# Editing a minibinder against Immunity protein 53

The target is Immunity protein 53 of a polymorphic toxin system from Actinomycetes.

Target sequence: MDHADSQPLRLIGYWAGSTAPDWPDPKNFVDATWDRLERETIADYLRCGFIHRAFGGLSTCRFCGRENGALELSDGVWLWPDGLAHYVDDHDVRLPAEFVDHALEYLEKLGDADRDVAWWRAQTSPASGKPR

Starting binder: REASGLSNEEKAELVQELLLEMIRTGEFKEKGKLDREELAGLLTDEELEFFDAAVRVVEYQAKSNKRRAAQAALVFAYQIFIDGDFEFDADKFQ

The predicted pose of the binder on its target:
């Protein structure tokens, strides 16, 4: 059995605001010296997350006040607001190394992966992979 | 079924279709109002409130990425009518 067992998604990029004053302050994450290529790669990674949840209202950026998205995105391990990429690109926010290393390692793993052509060529109908 | 007896699945499909048409045409304000009037006999007041919120968020998304907006429309329809898991305050959670 068992499973109790979905792994919790690890949050990143949830910032202090009037309704959540105890969350991290994004001003403490500003680092203009972060490598430009990594910054751009991480911002792009964040934008490619799949939608985990949508809210009925828009968040506002803590720096510039612009409306900044209403979605939560995920890669299956981490969960983040869809506006986090704006903070990374436009406000020099640097994310913790644990997330950055995870994202870069995942991209490298995908880039190195072989394509299993034989598996797909063997599929002839939805029933080909009969329940295990 | 009764005169307003759509299943939750039927409601989700209808709302998604309406949001997708708004994305395709780029017309949210006027069409959202007209669609809301048509939905008023089919949806509860709470469901209409969620529809109004979905229109606004999908409009926001469509300004930058129509494919992302279409994905959000699917997620909203599912959250409103199938999961029953909908929250308005993004800043409480983001």
């Amino acid at each position: 059995m068992d499973h109790a067992d979905s792994q919790p998604l690890r949050l990143i990029g949830y910032w202090a605001g009037s309704t959540a004053p105890d969350w991290p302050d994004p001003k403490n994450f500003v680092d203009a010296t972060w490598d430009r290529l990594e910054r751009e790669t991480i911002a792009d990674y964040l934008r490619c997350g799949f939608i985990h949840r949508a809210f009925g209202g828009l968040s506002t950026c803590r720096f510039c006040g612009r409306e900044n998205g209403a979605l939560e995105l995920s890669d299956g391990v981490w969960l983040w607001p869809d506006g986090l990429a704006h903070y990374v690109d436009d406000h020099d926010v640097r994310l913790p190394a644990e997330f950055v290393d995870h994202a870069l390692e995942y991209l490298e793993k995908l880039g190195d992966a072989d394509r299993d052509v034989a598996w797909w060529r063997a599929q002839t109908s939805p029933a080909s992979g009969k329940p295990r | 079924r009764e005169a307003s007896g759509l299943s939750n699945e039927e409601k989700a499909e209808l709302v998604q279709e309406l949001l997708l048409e708004m994305i395709r045409t780029g017309e949210f304000k006027e069409k959202g109002k007209l669609d809301r009037e048509e939905l008023a006999g089919l949806l509860t007041d709470e469901e209409l409130e969620f529809f109004d919120a979905a229109v606004r968020v999908v409009e926001y998304q469509a300004k930058s990425n129509k494919r992302r907006a279409a994905q959000a429309a699917l997620v909203f329809a599912y959250q409103i009518f199938i999961d029953g898991d909908f929250e308005f305050d993004a800043d409480k959670f983001q």

None of these binders has been made or tested, so every structure and binding effect described is a computed prediction.

1. What does A72T do in the binder's fourth helix? It gives a better predicted binder and becomes the working design. Ala72 only grazes target Ile51 and Leu71, and threonine adds a light touch on target Ala54. Elsewhere, binder Gln94 gains a backbone hydrogen bond with target Trp15 and loses one to target Arg62, while binder Gln61 loses its bond to target Asp82. The benefit may reflect this wider resettling as much as threonine's own fit.

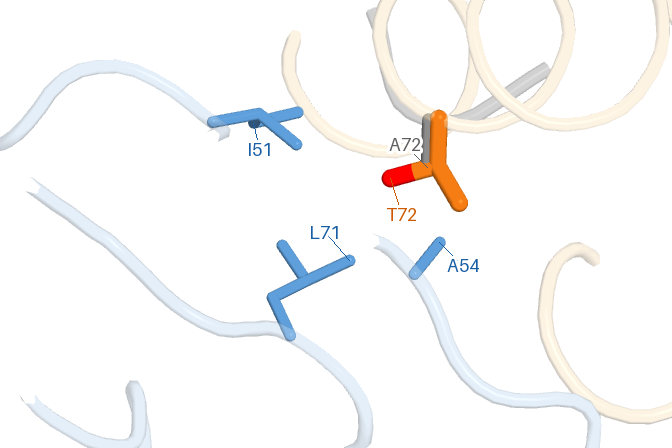
A72T, with the old side chain in gray, the new one in orange, and target Ile51, Ala54 and Leu71 in blue. Dashes in these pictures mark polar contacts in a single prediction; the text goes by what most predictions agree on, which may be fewer bonds.

2. How does an aromatic ring fare at the same position, in T72F? Predicted affinity falls, so Thr72 stays. Phenylalanine lies against target Ala54, Phe55, Ala70 and Leu71, making much more contact than threonine, but binder Val57 and Phe86 both come away from target Gly56. The ring may wedge neighboring parts of the interface apart.

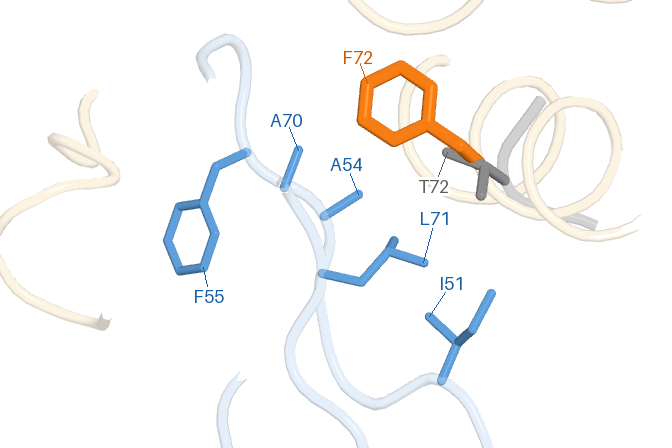
T72F beside target Ile51, Ala54, Phe55, Ala70 and Leu71.

3. What happens with Q79W, farther along the fourth helix? The design comes out far behind in the prediction and is dropped. Gln79 hydrogen-bonds to the backbone of target Ala54, whereas tryptophan yields no reliable model of the complex. Its rigid rings probably cannot fit where the slim amide does.

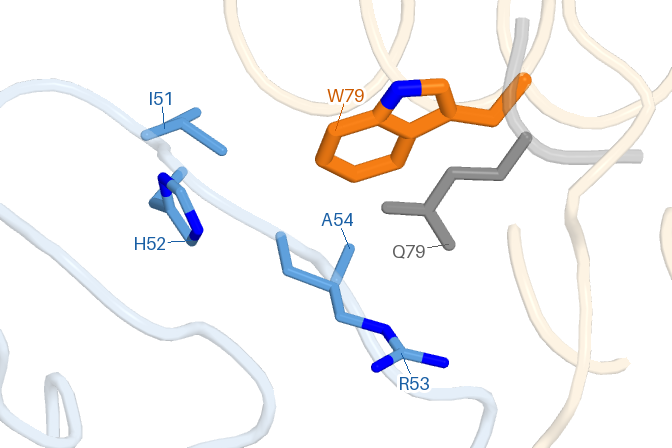
Q79W beside target Ile51, His52, Arg53 and Ala54.

4. Does F76L, in the same helix, make a difference? It is predicted to be tolerated, with no clear gain, and is not kept. Phe76 covers target Ala54, Phe55 and Gly56. Leucine reaches only Ala54, which binder Val75 now also contacts, so a smaller hydrophobic side chain seems sufficient.

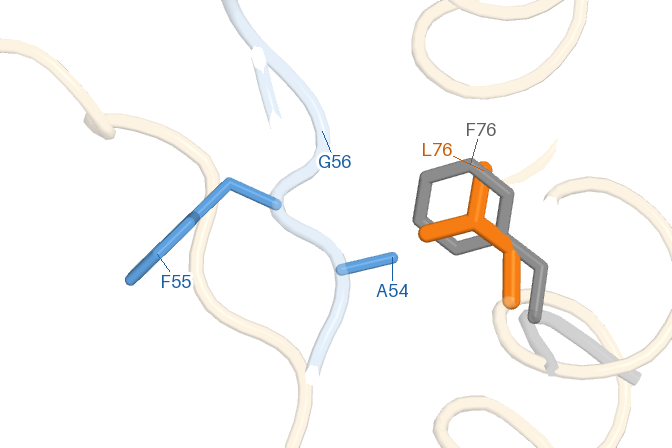
F76L beside target Ala54, Phe55 and Gly56.

5. What is the effect of A53Y in the binder's third helix? It is predicted to be severely damaging, and alanine stays. Ala53 rests on target Gly56, and with tyrosine the binder cannot be placed with any certainty. Glycine lets a partner come very close to its backbone, which likely leaves no room for a ring.

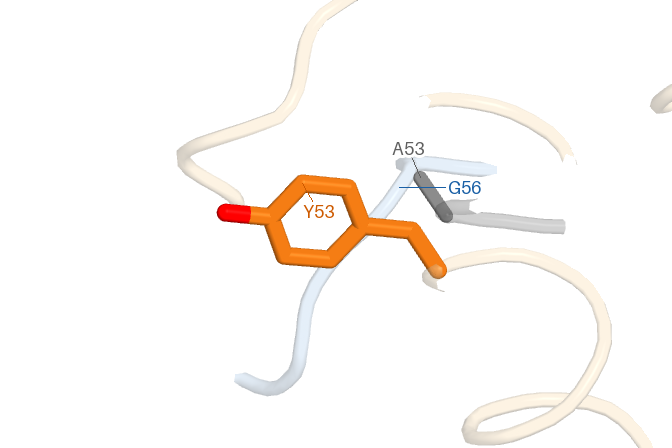
A53Y beside target Gly56.

6. What about V57I, one helical turn along? Predicted affinity is essentially unchanged, and the working design keeps valine. Val57 sits against target Gly56, Gly57 and Ala70. The longer isoleucine also reaches target Leu58, but binder Phe86 loses contact with target Gly56, and the two changes may cancel.

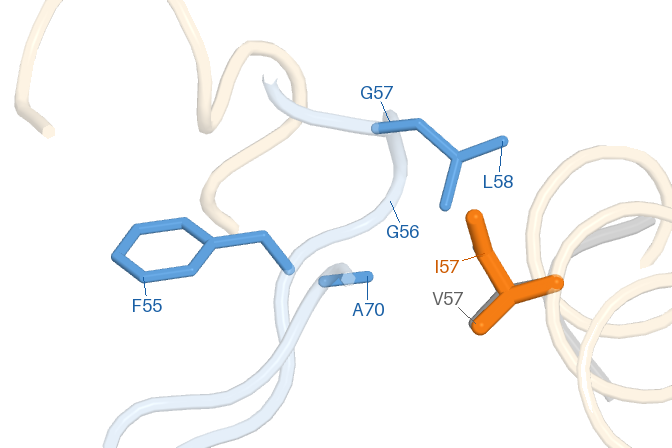
V57I beside target Phe55, Gly56, Gly57, Leu58 and Ala70.

7. How do E87Y and D91N act together in the binder's C-terminal loop? They are predicted to destabilize the complex and are discarded. Tyr87 preserves glutamate's contacts with target Phe55 and Gly56 and leans on target Arg53, which loses its salt bridge to binder Asp85. Asn91 still bonds to the backbone of target Thr60, but gives up aspartate's hydrogen bond to target Ser59 and salt bridge to target Arg62. Lost charge pairing is a plausible cause, though neither edit can be singled out.

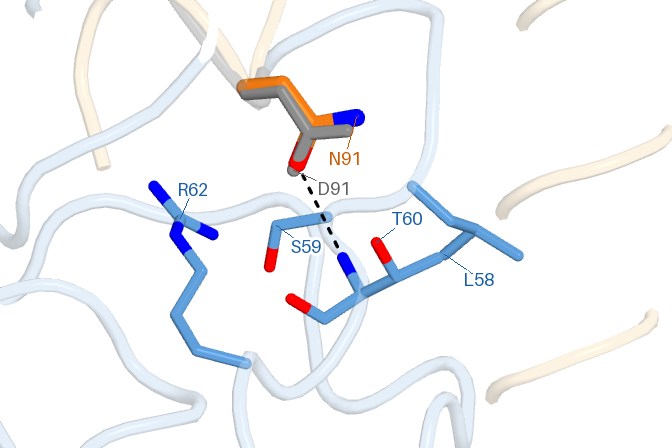
D91N beside target Leu58, Ser59, Thr60 and Arg62.

8. What does K92R change in that loop? The design comes out level in the prediction, so lysine stays. Both residues lie against target Thr19, and Arg92 adds a hydrogen bond to it through the binder's backbone. With charge and packing conserved, that bond appears to matter little.

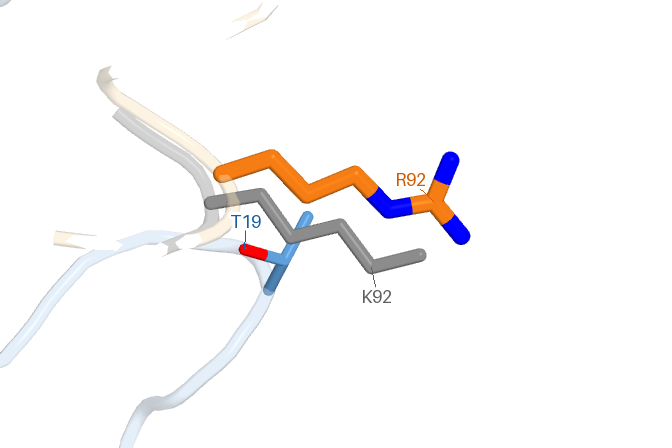
K92R beside target Thr19.

9. What follows from pairing Y60R in the third helix with R68Q in the fourth? The result is a poorer predicted binder, and neither edit is kept. Arg60 still contacts target Leu58, but trades tyrosine's packing and backbone hydrogen bond at target Glu67 for a salt bridge. Gln68 retains target Leu71 while losing arginine's contact with target Ile51 and its bonds to the backbone of target Arg47 and Gly49. Glutamine may be too short for that reach, although either edit could be responsible.

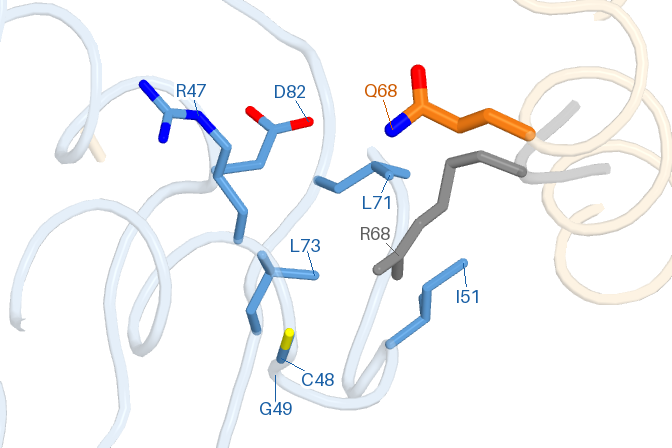
R68Q beside target Arg47, Cys48, Gly49, Ile51, Leu71, Leu73 and Asp82.

10. How does F76Y fare alongside the loop edit F88I? The pair comes out behind in the prediction and is set aside. Tyr76 stays on target Ala54 and Phe55 and bonds to the latter's backbone, but leaves target Gly56. Ile88 keeps phenylalanine's packing on target Gly56 and its backbone bond with target Gly57. These contacts do not explain the decline, since leucine at position 76 also leaves Gly56 at no evident cost.

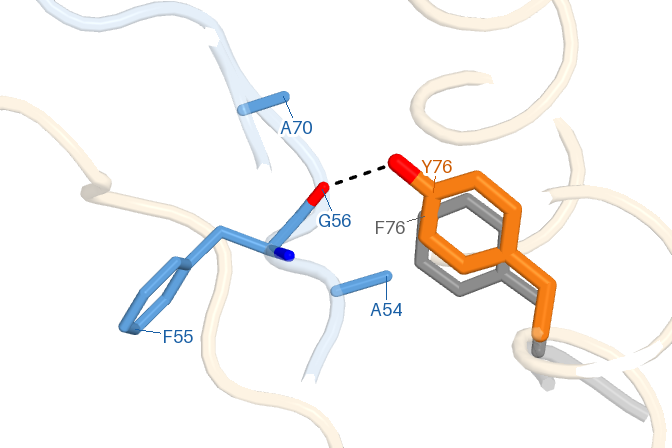
F76Y beside target Ala54, Phe55, Gly56 and Ala70.

11. What happens when Q61Y, in the third helix, is combined with F76L? Predicted affinity rises, and both edits enter the working design. Gln61 only brushes target Leu71 and Asp82. Tyrosine packs against both, and hydrogen-bonds to Asp82 and to the backbone of target Ala70 and Leu71. Leu76 holds target Ala54 and Phe55 but not Gly56. Because F76L alone is neutral in design 4, Tyr61 probably supplies the gain, its ring filling space while its hydroxyl reaches polar partners.

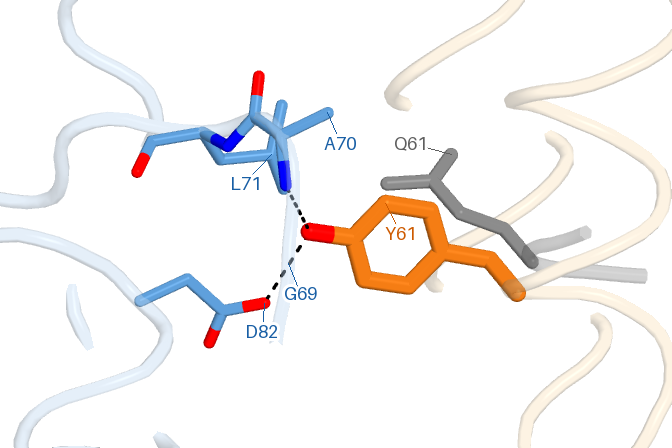
Q61Y beside target Gly69, Ala70, Leu71 and Asp82.

12. What does I80F do in the fourth helix? It is predicted to be advantageous and is carried forward. Neither side chain has a lasting contact with the target, so direct contacts offer no explanation. Binder Phe88 regains the packing on target Gly56 that it loses in design 11, and the backbone of binder Lys92 bonds to target Thr19. The new ring may help position the loop from within the binder.

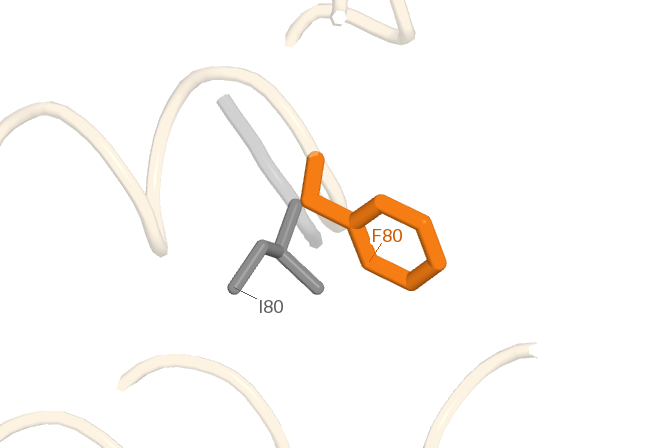
I80F, with no target residue near enough to draw.

13. Does T25S, in the binder's first helix, alter anything? Predicted affinity holds steady, and threonine is retained. Neither residue engages the target consistently, so removing a methyl group here seems to leave the interface undisturbed.

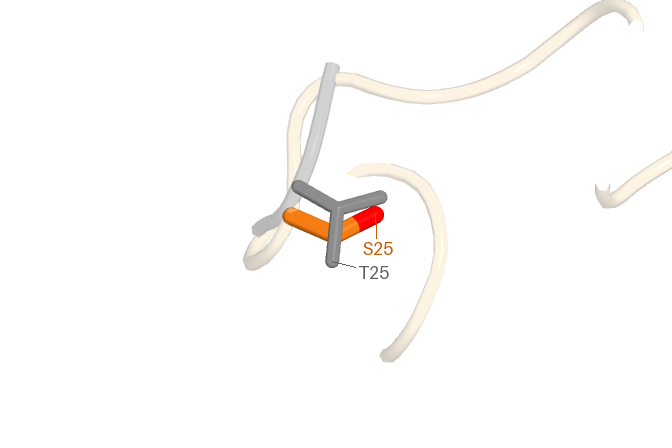
T25S, with no target residue in range.

14. What comes of E49R in the third helix together with K92L in the loop? The pair is predicted to be neutral and is not adopted. Position 49 makes no persistent target contact with either charge. Leu92 still rests on target Thr19 but lacks the backbone bond to it, and binder Phe88 slips off target Gly56. A positive charge at position 92 therefore looks dispensable, at least in this pairing.

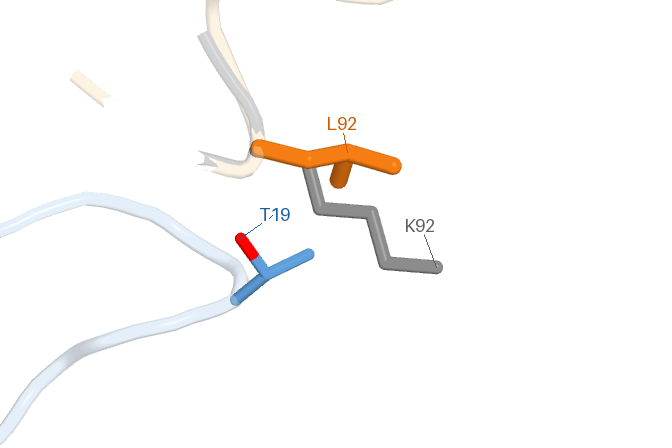
K92L beside target Thr19.

15. How does K92R behave in the present working design? It again makes no clear difference to predicted binding, and lysine stays. This time Arg92 only skims target Thr19, without the backbone bond, and binder Asp91 loses a hydrogen bond to target Thr60. Together with design 8, this suggests that the bond to Thr19 contributes little.

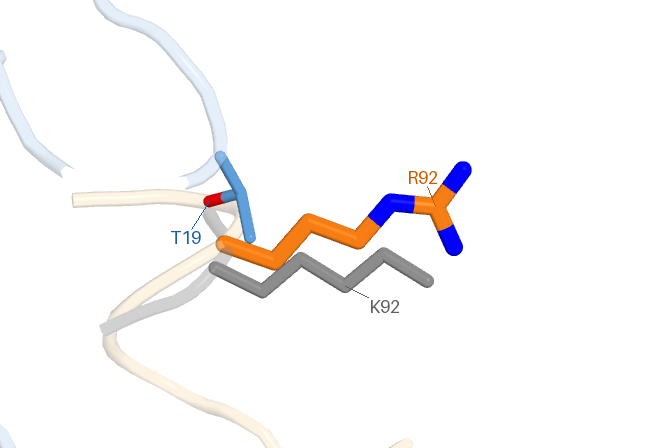
K92R beside target Thr19.

16. What is the effect of F51Y in the third helix with K66P in the fourth? They are predicted to be tolerated but bring no advantage, so neither is kept. Both positions lack stable target contacts before and after, though binder Ala90 loses its packing on target Leu58. Proline often disrupts helices, and may be accepted here because it lies near the start of one.

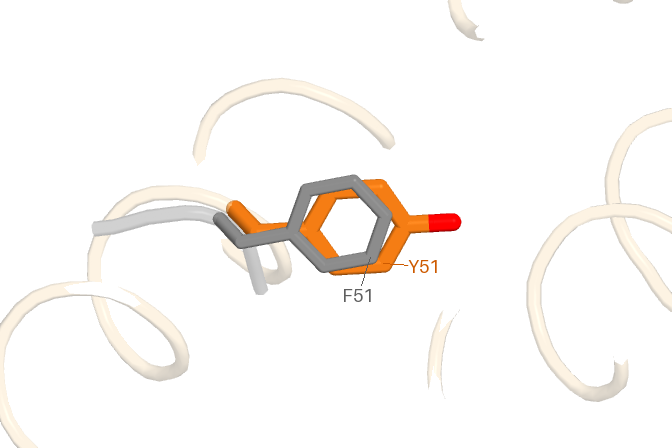
F51Y, with no target residue close enough to show.

The best design overall is design 12, which carries Q61Y, A72T, F76L and I80F. It is a far better predicted binder than the starting sequence, and its interface is modelled with confidence.

Final binder: REASGLSNEEKAELVQELLLEMIRTGEFKEKGKLDREELAGLLTDEELEFFDAAVRVVEYYAKSNKRRAAQTALVLAYQFFIDGDFEFDADKFQ

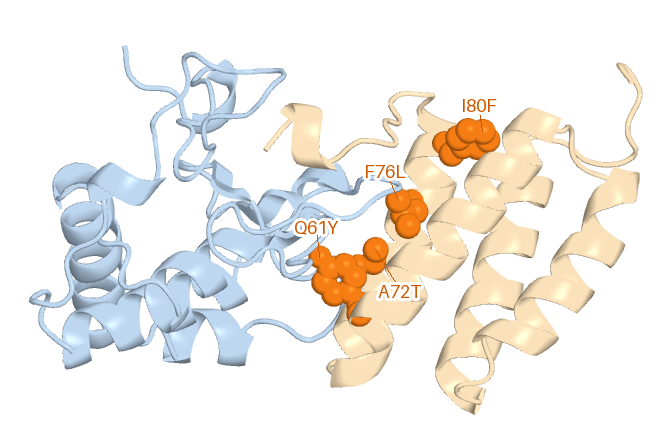
The final complex, with the target in pale blue, the binder in pale orange and the side chains that differ from the start as orange spheres.

The predictions favor a binder that fits closely over the target's glycine-rich stretch from Ala54 to Leu58. That means a small residue at binder position 53, valine or isoleucine at 57, leucine or phenylalanine at 76, and glutamine at 79 to bond with the target's backbone. Around target Leu71, they favor a compact threonine at binder position 72 and a tyrosine at 61 that reaches target Asp82. Phenylalanine at 80 appears to help indirectly.

Polar contacts complete the modelled interface. Binder Tyr60 and Arg68 hydrogen-bond to the target's backbone, the main chain of binder residues 87 and 88 pairs with target Gly56 and Gly57, and binder Asp85 and Asp91 form salt bridges with target Arg53 and Arg62, respectively.

The predictions argue most clearly against large aromatic residues at binder positions 53 and 79, and against phenylalanine at 72 despite its added contacts. They also disfavor Y60R with R68Q, E87Y with D91N, and F76Y with F88I, although that evidence applies only to the pairs. Binder positions 25, 49, 51, 66 and 92 accept the edits tried with little predicted effect.